Side-chain substitutions in a minibinder against ribosomal RNA large subunit methyltransferase H

The target was ribosomal RNA large subunit methyltransferase H from a bacterium of the PVC group, possibly a single domain of the protein. The site comprised a largely nonpolar helix, the loop leading into it, a helix near the N terminus and neighbouring loops. Nothing was measured in the laboratory: all structures and outcomes were computational predictions.

Target sequence: MKICILFPGKIKPKALAAAQDEYIKRLKPFGVEVLEYKDEKVSSRTPEQTKEAEGQRILKLLKGGDYLVACDERGGNIKTLEMAELLKAGRQGAFPMAGKRRMVIVIGGALGLAESVRNKADAVWSLSSLVMAGGVARVVLLEGIYRAFTVVEHHPYHNE

Starting binder sequence: MKGLSEEEQYELYYKLFVYYEGGEDISKFVDPNDPNYQLFKRELDENSSFYHAMRLIAEAYLAEQ

This is the structural model for those sequences.
């Protein structure tokens, strides 16, 4: 099963961009791709209009057979072993991944995700009890996914 | 952390991580009793993915200084 990660626009700090690029290289053999959707500048619209505009761009990228994961602080705090079980279920066509062809994991822009995106999600994950800016959140997500794949592949990286 | 720009949060997490790792207070920046530091410390202690992400971020930040 393929995995598509959706980020809001380009990562800005150079150091975080370098970290992201390294994870993208490591994750490509596992069938993970990273795509960016256009974020909205907060000052150009109301917060709700901004979230909805970004949400519609996300929804246009979805396909039939997608398992949608929304990253939102109100979600369940996802741990490495829980991610690994979901990834393994995807390989096996097992619940809750039965009939799914792609997993899509989305991080919202500065104001978070539109309700329309959260309502469509099959799962909602919290990556940390901390409120994180998008660049930090991207690196935390990418590390979490990478660690989950090392568990699926029985790679020693996880035992750190 | 609410109300900080992405760059401000990046720098804050770097300084907190350096303190967590070695106890070094470069500019008397960190108050160990600050609820924000305690929340950050707890996350580092309990979430290996967060710890490794923060370590990578801190190394990248240091390399750019």
């Amino acid at each position: 099963m393929k995995i598509c990660i959706l980020f809001p626009g380009k990562i800005k700090p150079k150091a975080l961009a370098a970290a992201q690029d390294e994870y993208i290289k490591r994750l490509k053999p596992f069938g993970v791709e990273v795509l960016e959707y256009k974020d909205e500048k907060v000052s150009s619209r109301t917060p709700e209009q901004t979230k909805e505009a970004e949400g519609q761009r996300i929804l246009k990228l979805l396909k039939g057979g997608d398992y949608l994961v929304a990253c939102d602080e109100r979600g369940g705090n996802i741990k490495t072993l829980e991610m690994a079980e979901l990834l393994k279920a995807g390989r096996q066509g097992a619940f809750p991944m039965a009939g799914k062809r792609r997993m899509v994991i989305v991080i919202g822009g500065a104001l978070g995700l539109a309700e329309s995106v959260r309502n469509k999600a099959d799962a909602v994950w919290s990556l940390s009890s901390l409120v994180m800016a998008g660049g930090v959140a991207r690196v935390v997500l990418l590390e979490g996914i990478y660690r989950a794949f090392t568990v699926v592949e029985h790679h020693p990286y996880h035992n750190e | 952390m609410k109300g900080l720009s992405e760059e401000e949060q990046y720098e804050l997490y770097y300084k907190l991580f350096v303190y967590y790792e070695g106890g070094e207070d470069i500019s008397k920046f960190v108050d160990p009793n600050d609820p924000n530091y305690q929340l950050f410390k707890r996350e580092l202690d309990e979430n290996s993915s967060f710890y490794h992400a923060m370590r990578l971020i801190a190394e990248a930040y240091l390399a750019e200084q």

The binder had 65 residues and three helices. Helix 1 lay against target Pro13, Leu16 and Val131 to Val136, helix 2 against target Ser128 to Leu130, and helix 3 ran from target Arg147 past Val140 and Val139 to Ala15. Each substitution was made in, and compared with, the working design, meaning the best so far and initially the starting binder. Substituted positions always refer to the binder.

After serine 49 to glutamate, the binder was predicted to bind more loosely. Ser49, in helix 3, had hydrogen-bonded to target Thr80. Glutamate kept that bond, added one to the Thr80 backbone and packed against target Thr80 and Gly144. These gains did not explain the result, although placing a carboxylate near target Glu143 may have carried a cost. Serine was retained.

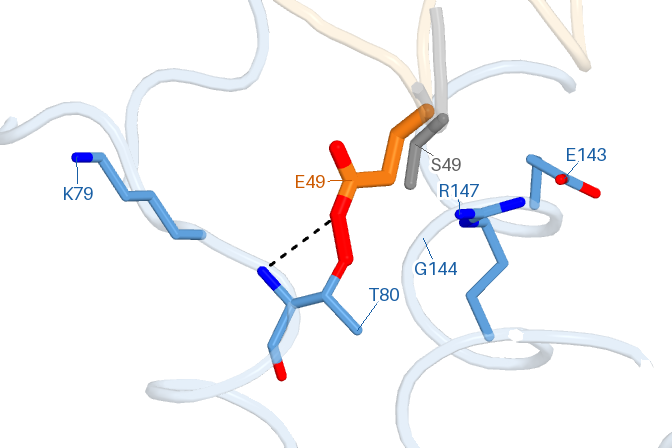
Serine 49 to glutamate near target Thr80, Glu143 and Gly144, with the old side chain in gray, the new one in orange and target residues in blue. Only one of the repeated predictions is pictured each time, with dashes for its possible hydrogen bonds; the text goes by what most predictions agree on, which may be fewer bonds.

In the serine 48 to aspartate variant, the binder's modelled hold on the target was about the same. Ser48, also in helix 3, had only grazed target Arg147, whereas aspartate formed a salt bridge with it. The charge pair may have repaid little more than the cost of displacing water from both groups. The substitution was not kept.

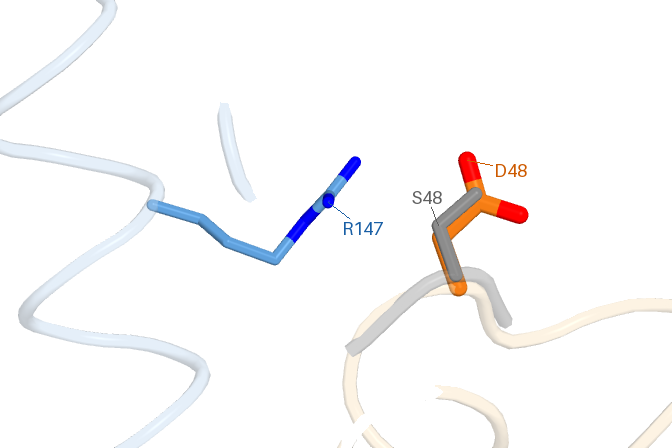
Serine 48 to aspartate beside target Arg147.

When phenylalanine 40 to isoleucine was applied, binding was expected to weaken. The ring of Phe40, in helix 2, had rested on target Leu130, which the shorter, branched isoleucine scarcely reached. Binder Phe50 also lost its contact with target Val140. Hydrophobic character alone therefore seemed insufficient without the reach to cover Leu130, and phenylalanine stayed.

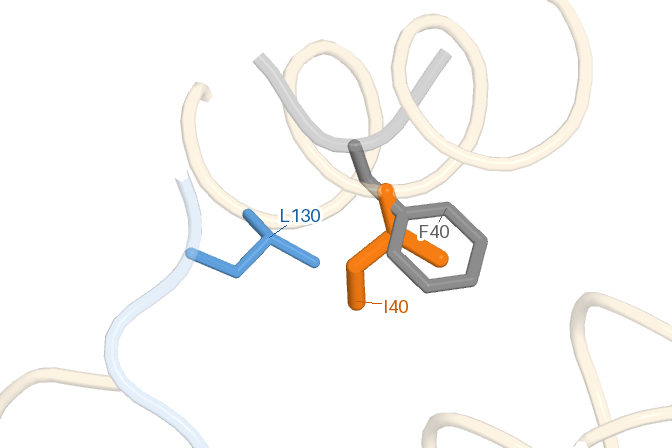
Phenylalanine 40 to isoleucine beside target Leu130.

Introduced into helix 1, glutamine 9 to isoleucine was roughly neutral for predicted binding. Gln9 had packed against target Met132 and Ala133 and hydrogen-bonded to the Ala133 backbone. Isoleucine, which has no polar side-chain group, kept only the packing on Ala133. That contact may have sufficed, but it offered no advantage, and glutamine remained.

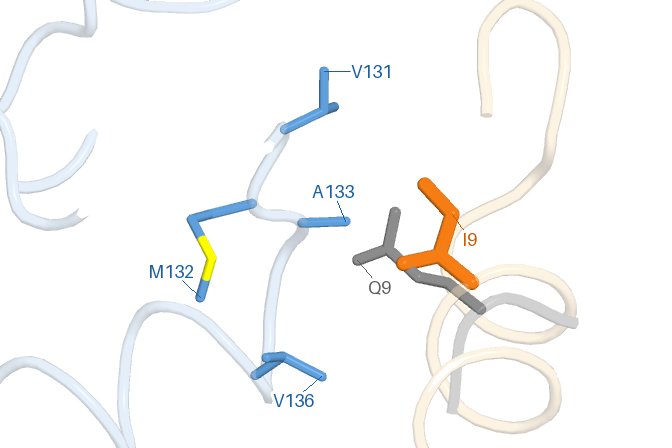
Glutamine 9 to isoleucine near target Val131, Met132, Ala133 and Val136.

The design carrying glutamate 64 to glutamine was computed to match the working design. At the end of helix 3, both residues lay against target Lys14 and Ala15 and hydrogen-bonded to the Ala15 backbone. The negative charge thus appeared dispensable despite the neighbouring lysine. The working design was unchanged.

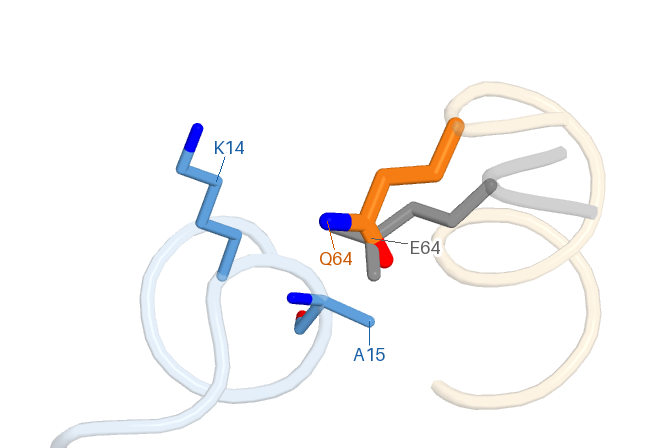
Glutamate 64 to glutamine beside target Lys14 and Ala15.

After glutamate 46 to aspartate, the binder was predicted to bind much as before. Neither residue at this helix 2 position made a lasting contact with the target, so shortening the side chain while keeping its charge presumably disturbed little. Glutamate was kept.

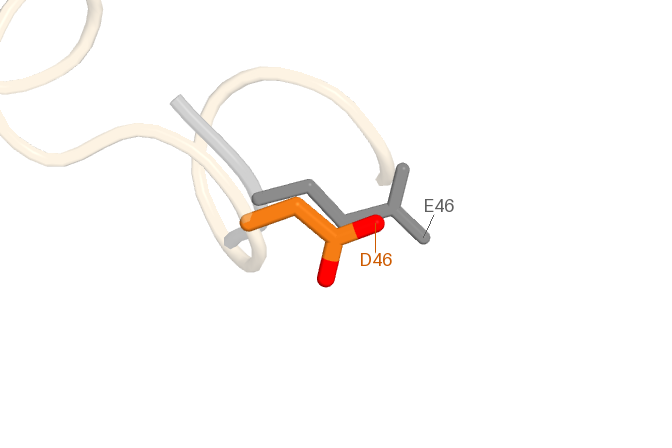
Glutamate 46 to aspartate, with no target residue close enough to be drawn.

In the glutamate 64 to tyrosine variant, predicted binding was essentially unchanged. Tyrosine gave up the hydrogen bond to the backbone of target Ala15, kept the packing on Lys14 and Ala15, and extended to target Ala18. The larger contact surface at this edge of the site brought no evident benefit, and the substitution was set aside.

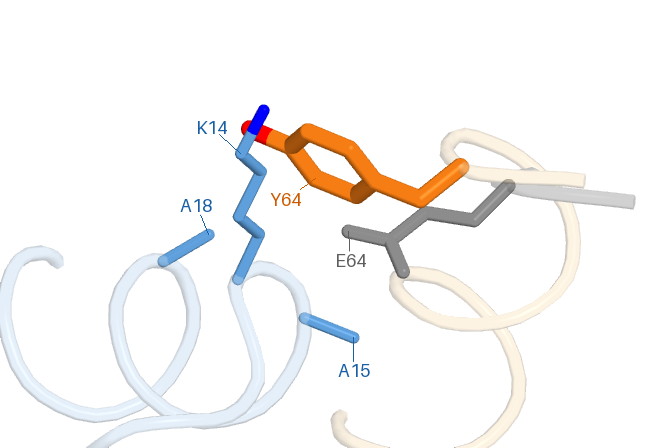
Glutamate 64 to tyrosine beside target Lys14, Ala15 and Ala18.

When glutamate 64 to methionine was applied, binding was expected to persist at about the same strength. Methionine packed against target Lys14 and Ala15 without the backbone hydrogen bond or any contact with Ala18. Together with glutamine and tyrosine, it suggested that neither charge nor hydrogen bonding mattered much here. Glu64 remained.

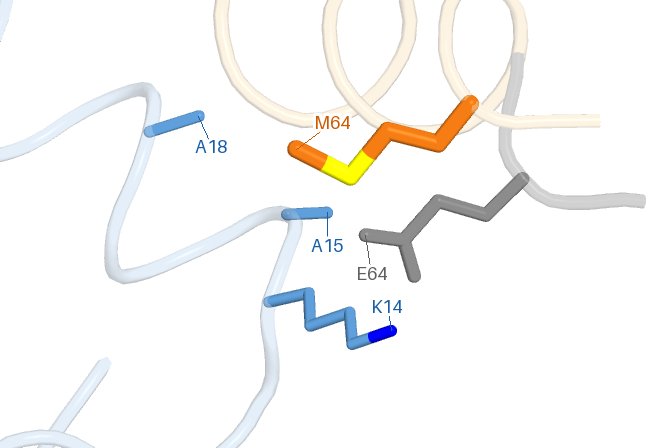
Glutamate 64 to methionine near target Lys14, Ala15 and Ala18.

Introduced into helix 2, leucine 39 to phenylalanine was a setback for predicted binding. Leu39 had only brushed target Ser129 and Leu130. The ring packed against Leu130, while binder Gln9 lost its contact with target Met132. That loss also occurred in neutral designs, so the contacts gave no clear explanation; the ring may have crowded a residue already covered by binder Phe40 and Phe50. Leucine was retained.

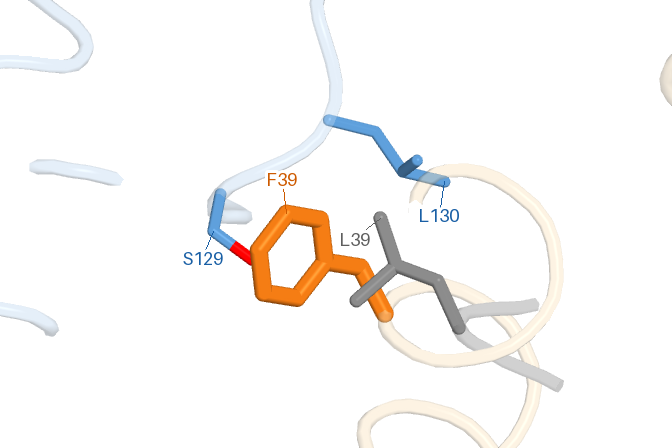
Leucine 39 to phenylalanine beside target Ser129 and Leu130.

The design carrying glutamate 46 to lysine was computed to be on a par with the working design. Lysine, like glutamate and aspartate, found no stable partner on the target. Tolerance of either charge suggested that this position contributed little to the interface, and the starting sequence remained the working design.

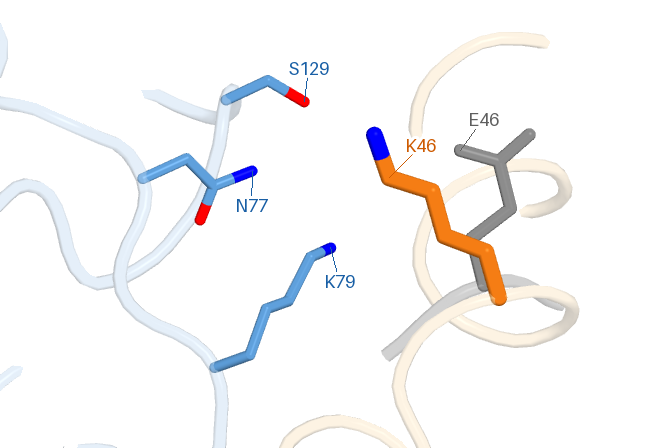
Glutamate 46 to lysine near target Asn77, Lys79 and Ser129.

After phenylalanine 50 to leucine, the binder was predicted to bind much more tightly. Phe50, in helix 3, had packed against target Leu130, Met132 and Val140. Leucine kept Val140 and exchanged the others for target Ser128. Nearby, binder Leu39 and Glu43 came to pack on target Ser129, and Glu43 hydrogen-bonded to Ser128, although that bond had also appeared in designs that did not improve. The smaller side chain may have let helix 2 settle more closely against this loop. The hydrogen bond from binder Ser49 to target Thr80 was lost, evidently without outweighing the gain. This variant became the working design.

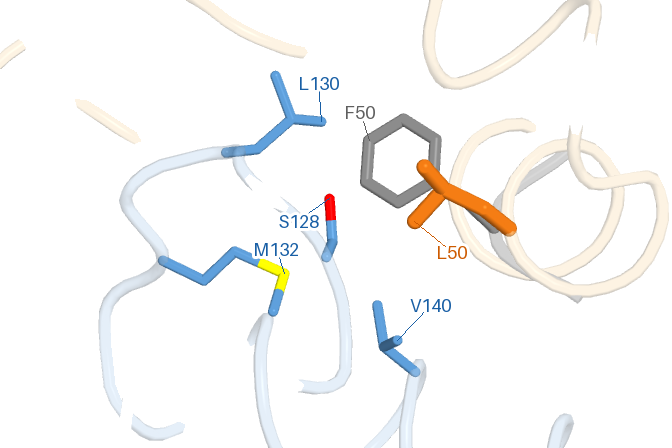
Phenylalanine 50 to leucine among target Ser128, Leu130, Met132 and Val140.

In the glutamate 6 to lysine variant, the binder's modelled hold on the target was weaker. In the working design, Glu6 of helix 1 packed against target Ala133 and hydrogen-bonded to the backbone of Gly134. Lysine made no persistent contact. Gly134 begins a target helix, and the free backbone NH groups at such a start generally suit a carboxylate better than a positive charge, which may explain the loss. Glutamate stayed.

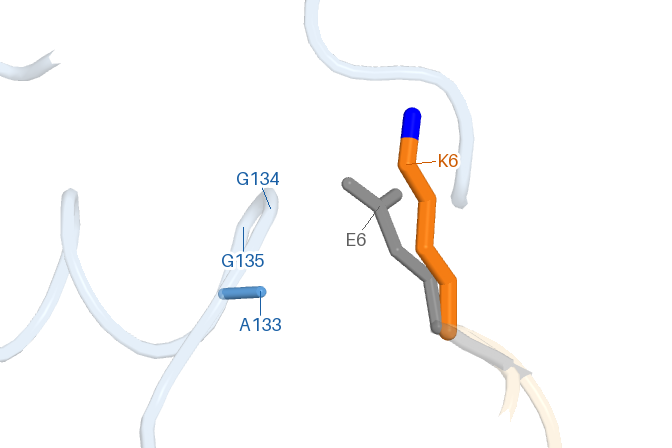
Glutamate 6 to lysine near target Ala133, Gly134 and Gly135.

When glutamate 43 to serine was applied, binding was expected to remain about the same. Glu43, in helix 2, had hydrogen-bonded to target Ser128 and the Ser129 backbone and packed against Ser129 and Leu130. Serine kept only the Leu130 contact. The hydrogen bonds therefore seemed to add little, perhaps because water could replace them. The substitution was not carried forward.

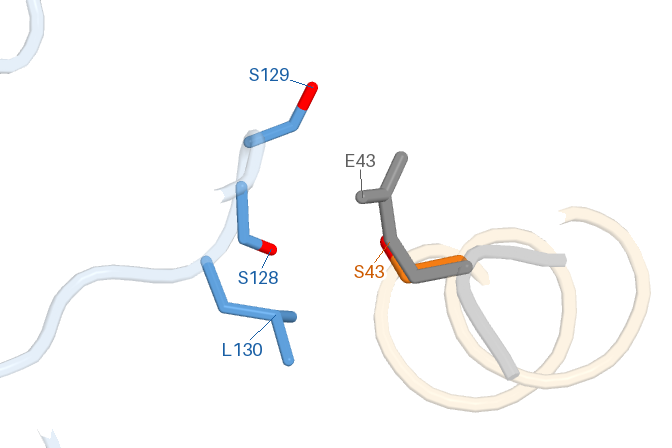
Glutamate 43 to serine beside target Ser128, Ser129 and Leu130.

Introduced into helix 1, tyrosine 10 to tryptophan was a large setback for predicted binding. Tyr10 had packed against target Pro13 and Leu16. Tryptophan lost both and made only marginal contact with target Val136. Binder Tyr13 also came away from target Leu130 and Val136, and binder Leu39 from target Ser129. The larger indole probably failed to fit the tyrosine's place and shifted neighbouring side chains. Tyrosine was retained.

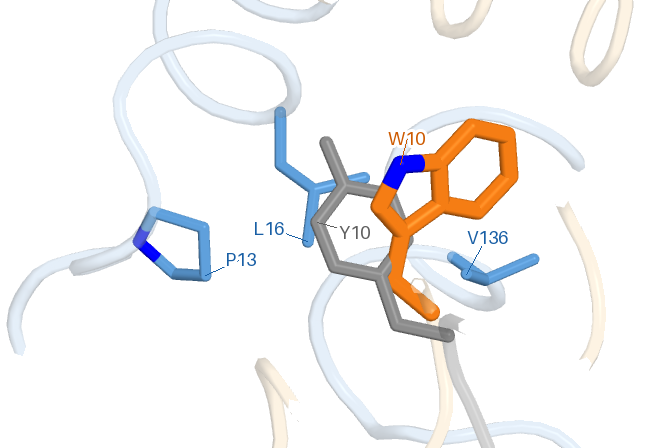
Tyrosine 10 to tryptophan near target Pro13, Leu16 and Val136.

The design carrying glutamate 6 to leucine was computed to fall far short of the working design. Leucine still packed against target Ala133 but could not hydrogen-bond to the Gly134 backbone. Binder contacts with target Met132, Ser128 and Arg147 were also lost, while others formed with Leu127, Glu22 and Leu16. Both replacements of Glu6 thus pointed to a need for a hydrogen-bond acceptor, although the contacts did not establish why leucine fared worse than lysine. Glutamate was again kept.

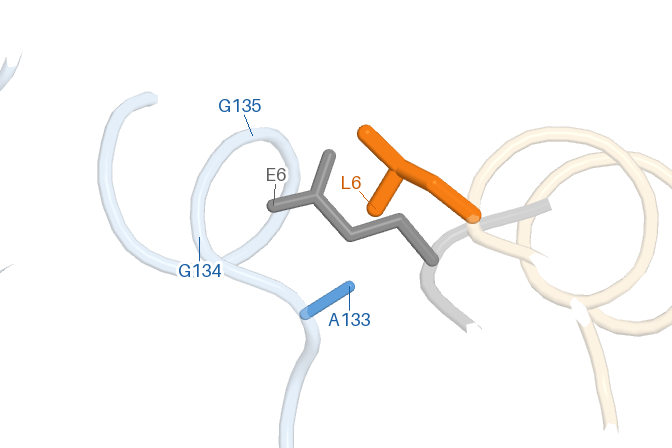
Glutamate 6 to leucine near target Ala133, Gly134 and Gly135.

After serine 48 to glutamine, the binder was predicted to bind more tightly. In the working design, Ser48 hydrogen-bonded to target Arg147. Glutamine kept that bond, packed against target Arg147, His158 and Asn159, and hydrogen-bonded to the Asn159 backbone. Binder Ser49 also gained a bond to Arg147, and binder Leu50 packed on target Leu130. The longer polar side chain probably helped by reaching the target's C-terminal loop. Aspartate had engaged only Arg147, though it was tested with Phe50 still present and was not strictly comparable. This variant became the working design.

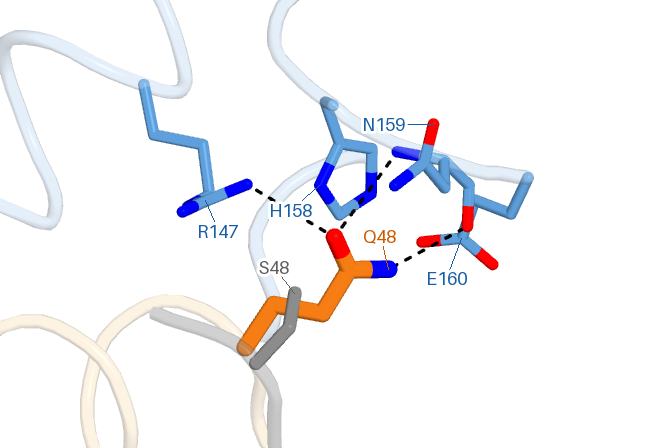
Serine 48 to glutamine near target Arg147, His158, Asn159 and Glu160.

The best design overall combined phenylalanine 50 to leucine with serine 48 to glutamine. It was predicted to bind far better than the starting binder, and its interface was modelled with confidence.

Final binder sequence: MKGLSEEEQYELYYKLFVYYEGGEDISKFVDPNDPNYQLFKRELDENQSLYHAMRLIAEAYLAEQ

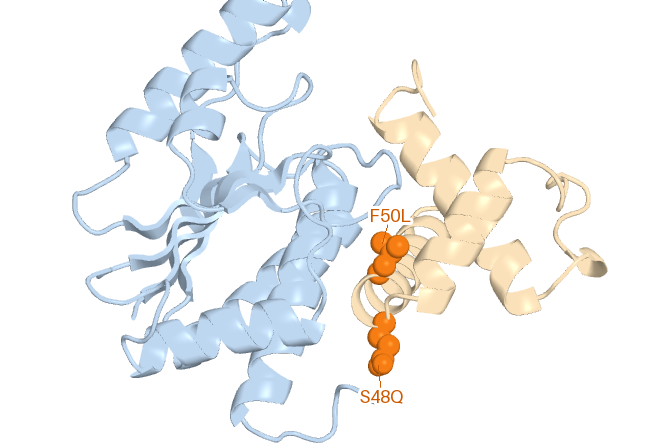
The final complex, with the target in pale blue, the binder in pale orange and side chains that differ from the start as orange spheres.

The predictions favored a binder with closely fitted side chains over the target's nonpolar surface: leucine at 50 against target Val140 and the Ser128 to Leu130 loop, phenylalanine at 40 over Leu130, and tyrosine at 10 against Pro13 and Leu16. Binder Tyr13, Ala53, Leu56, Ile57 and Ala60 completed this surface but were not varied. Among polar positions, the predictions favored glutamate at 6, facing the backbone of target Gly134 and Gly135, and glutamine at 48, long enough to reach from target Arg147 to Asn159. Positions 9, 43, 46 and 64 tolerated the substitutions tried, without gain. The choices to avoid, on these predictions, were larger rings at 10, 39 and 50, the shorter isoleucine at 40, glutamate at 49, and a positive or nonpolar side chain at 6.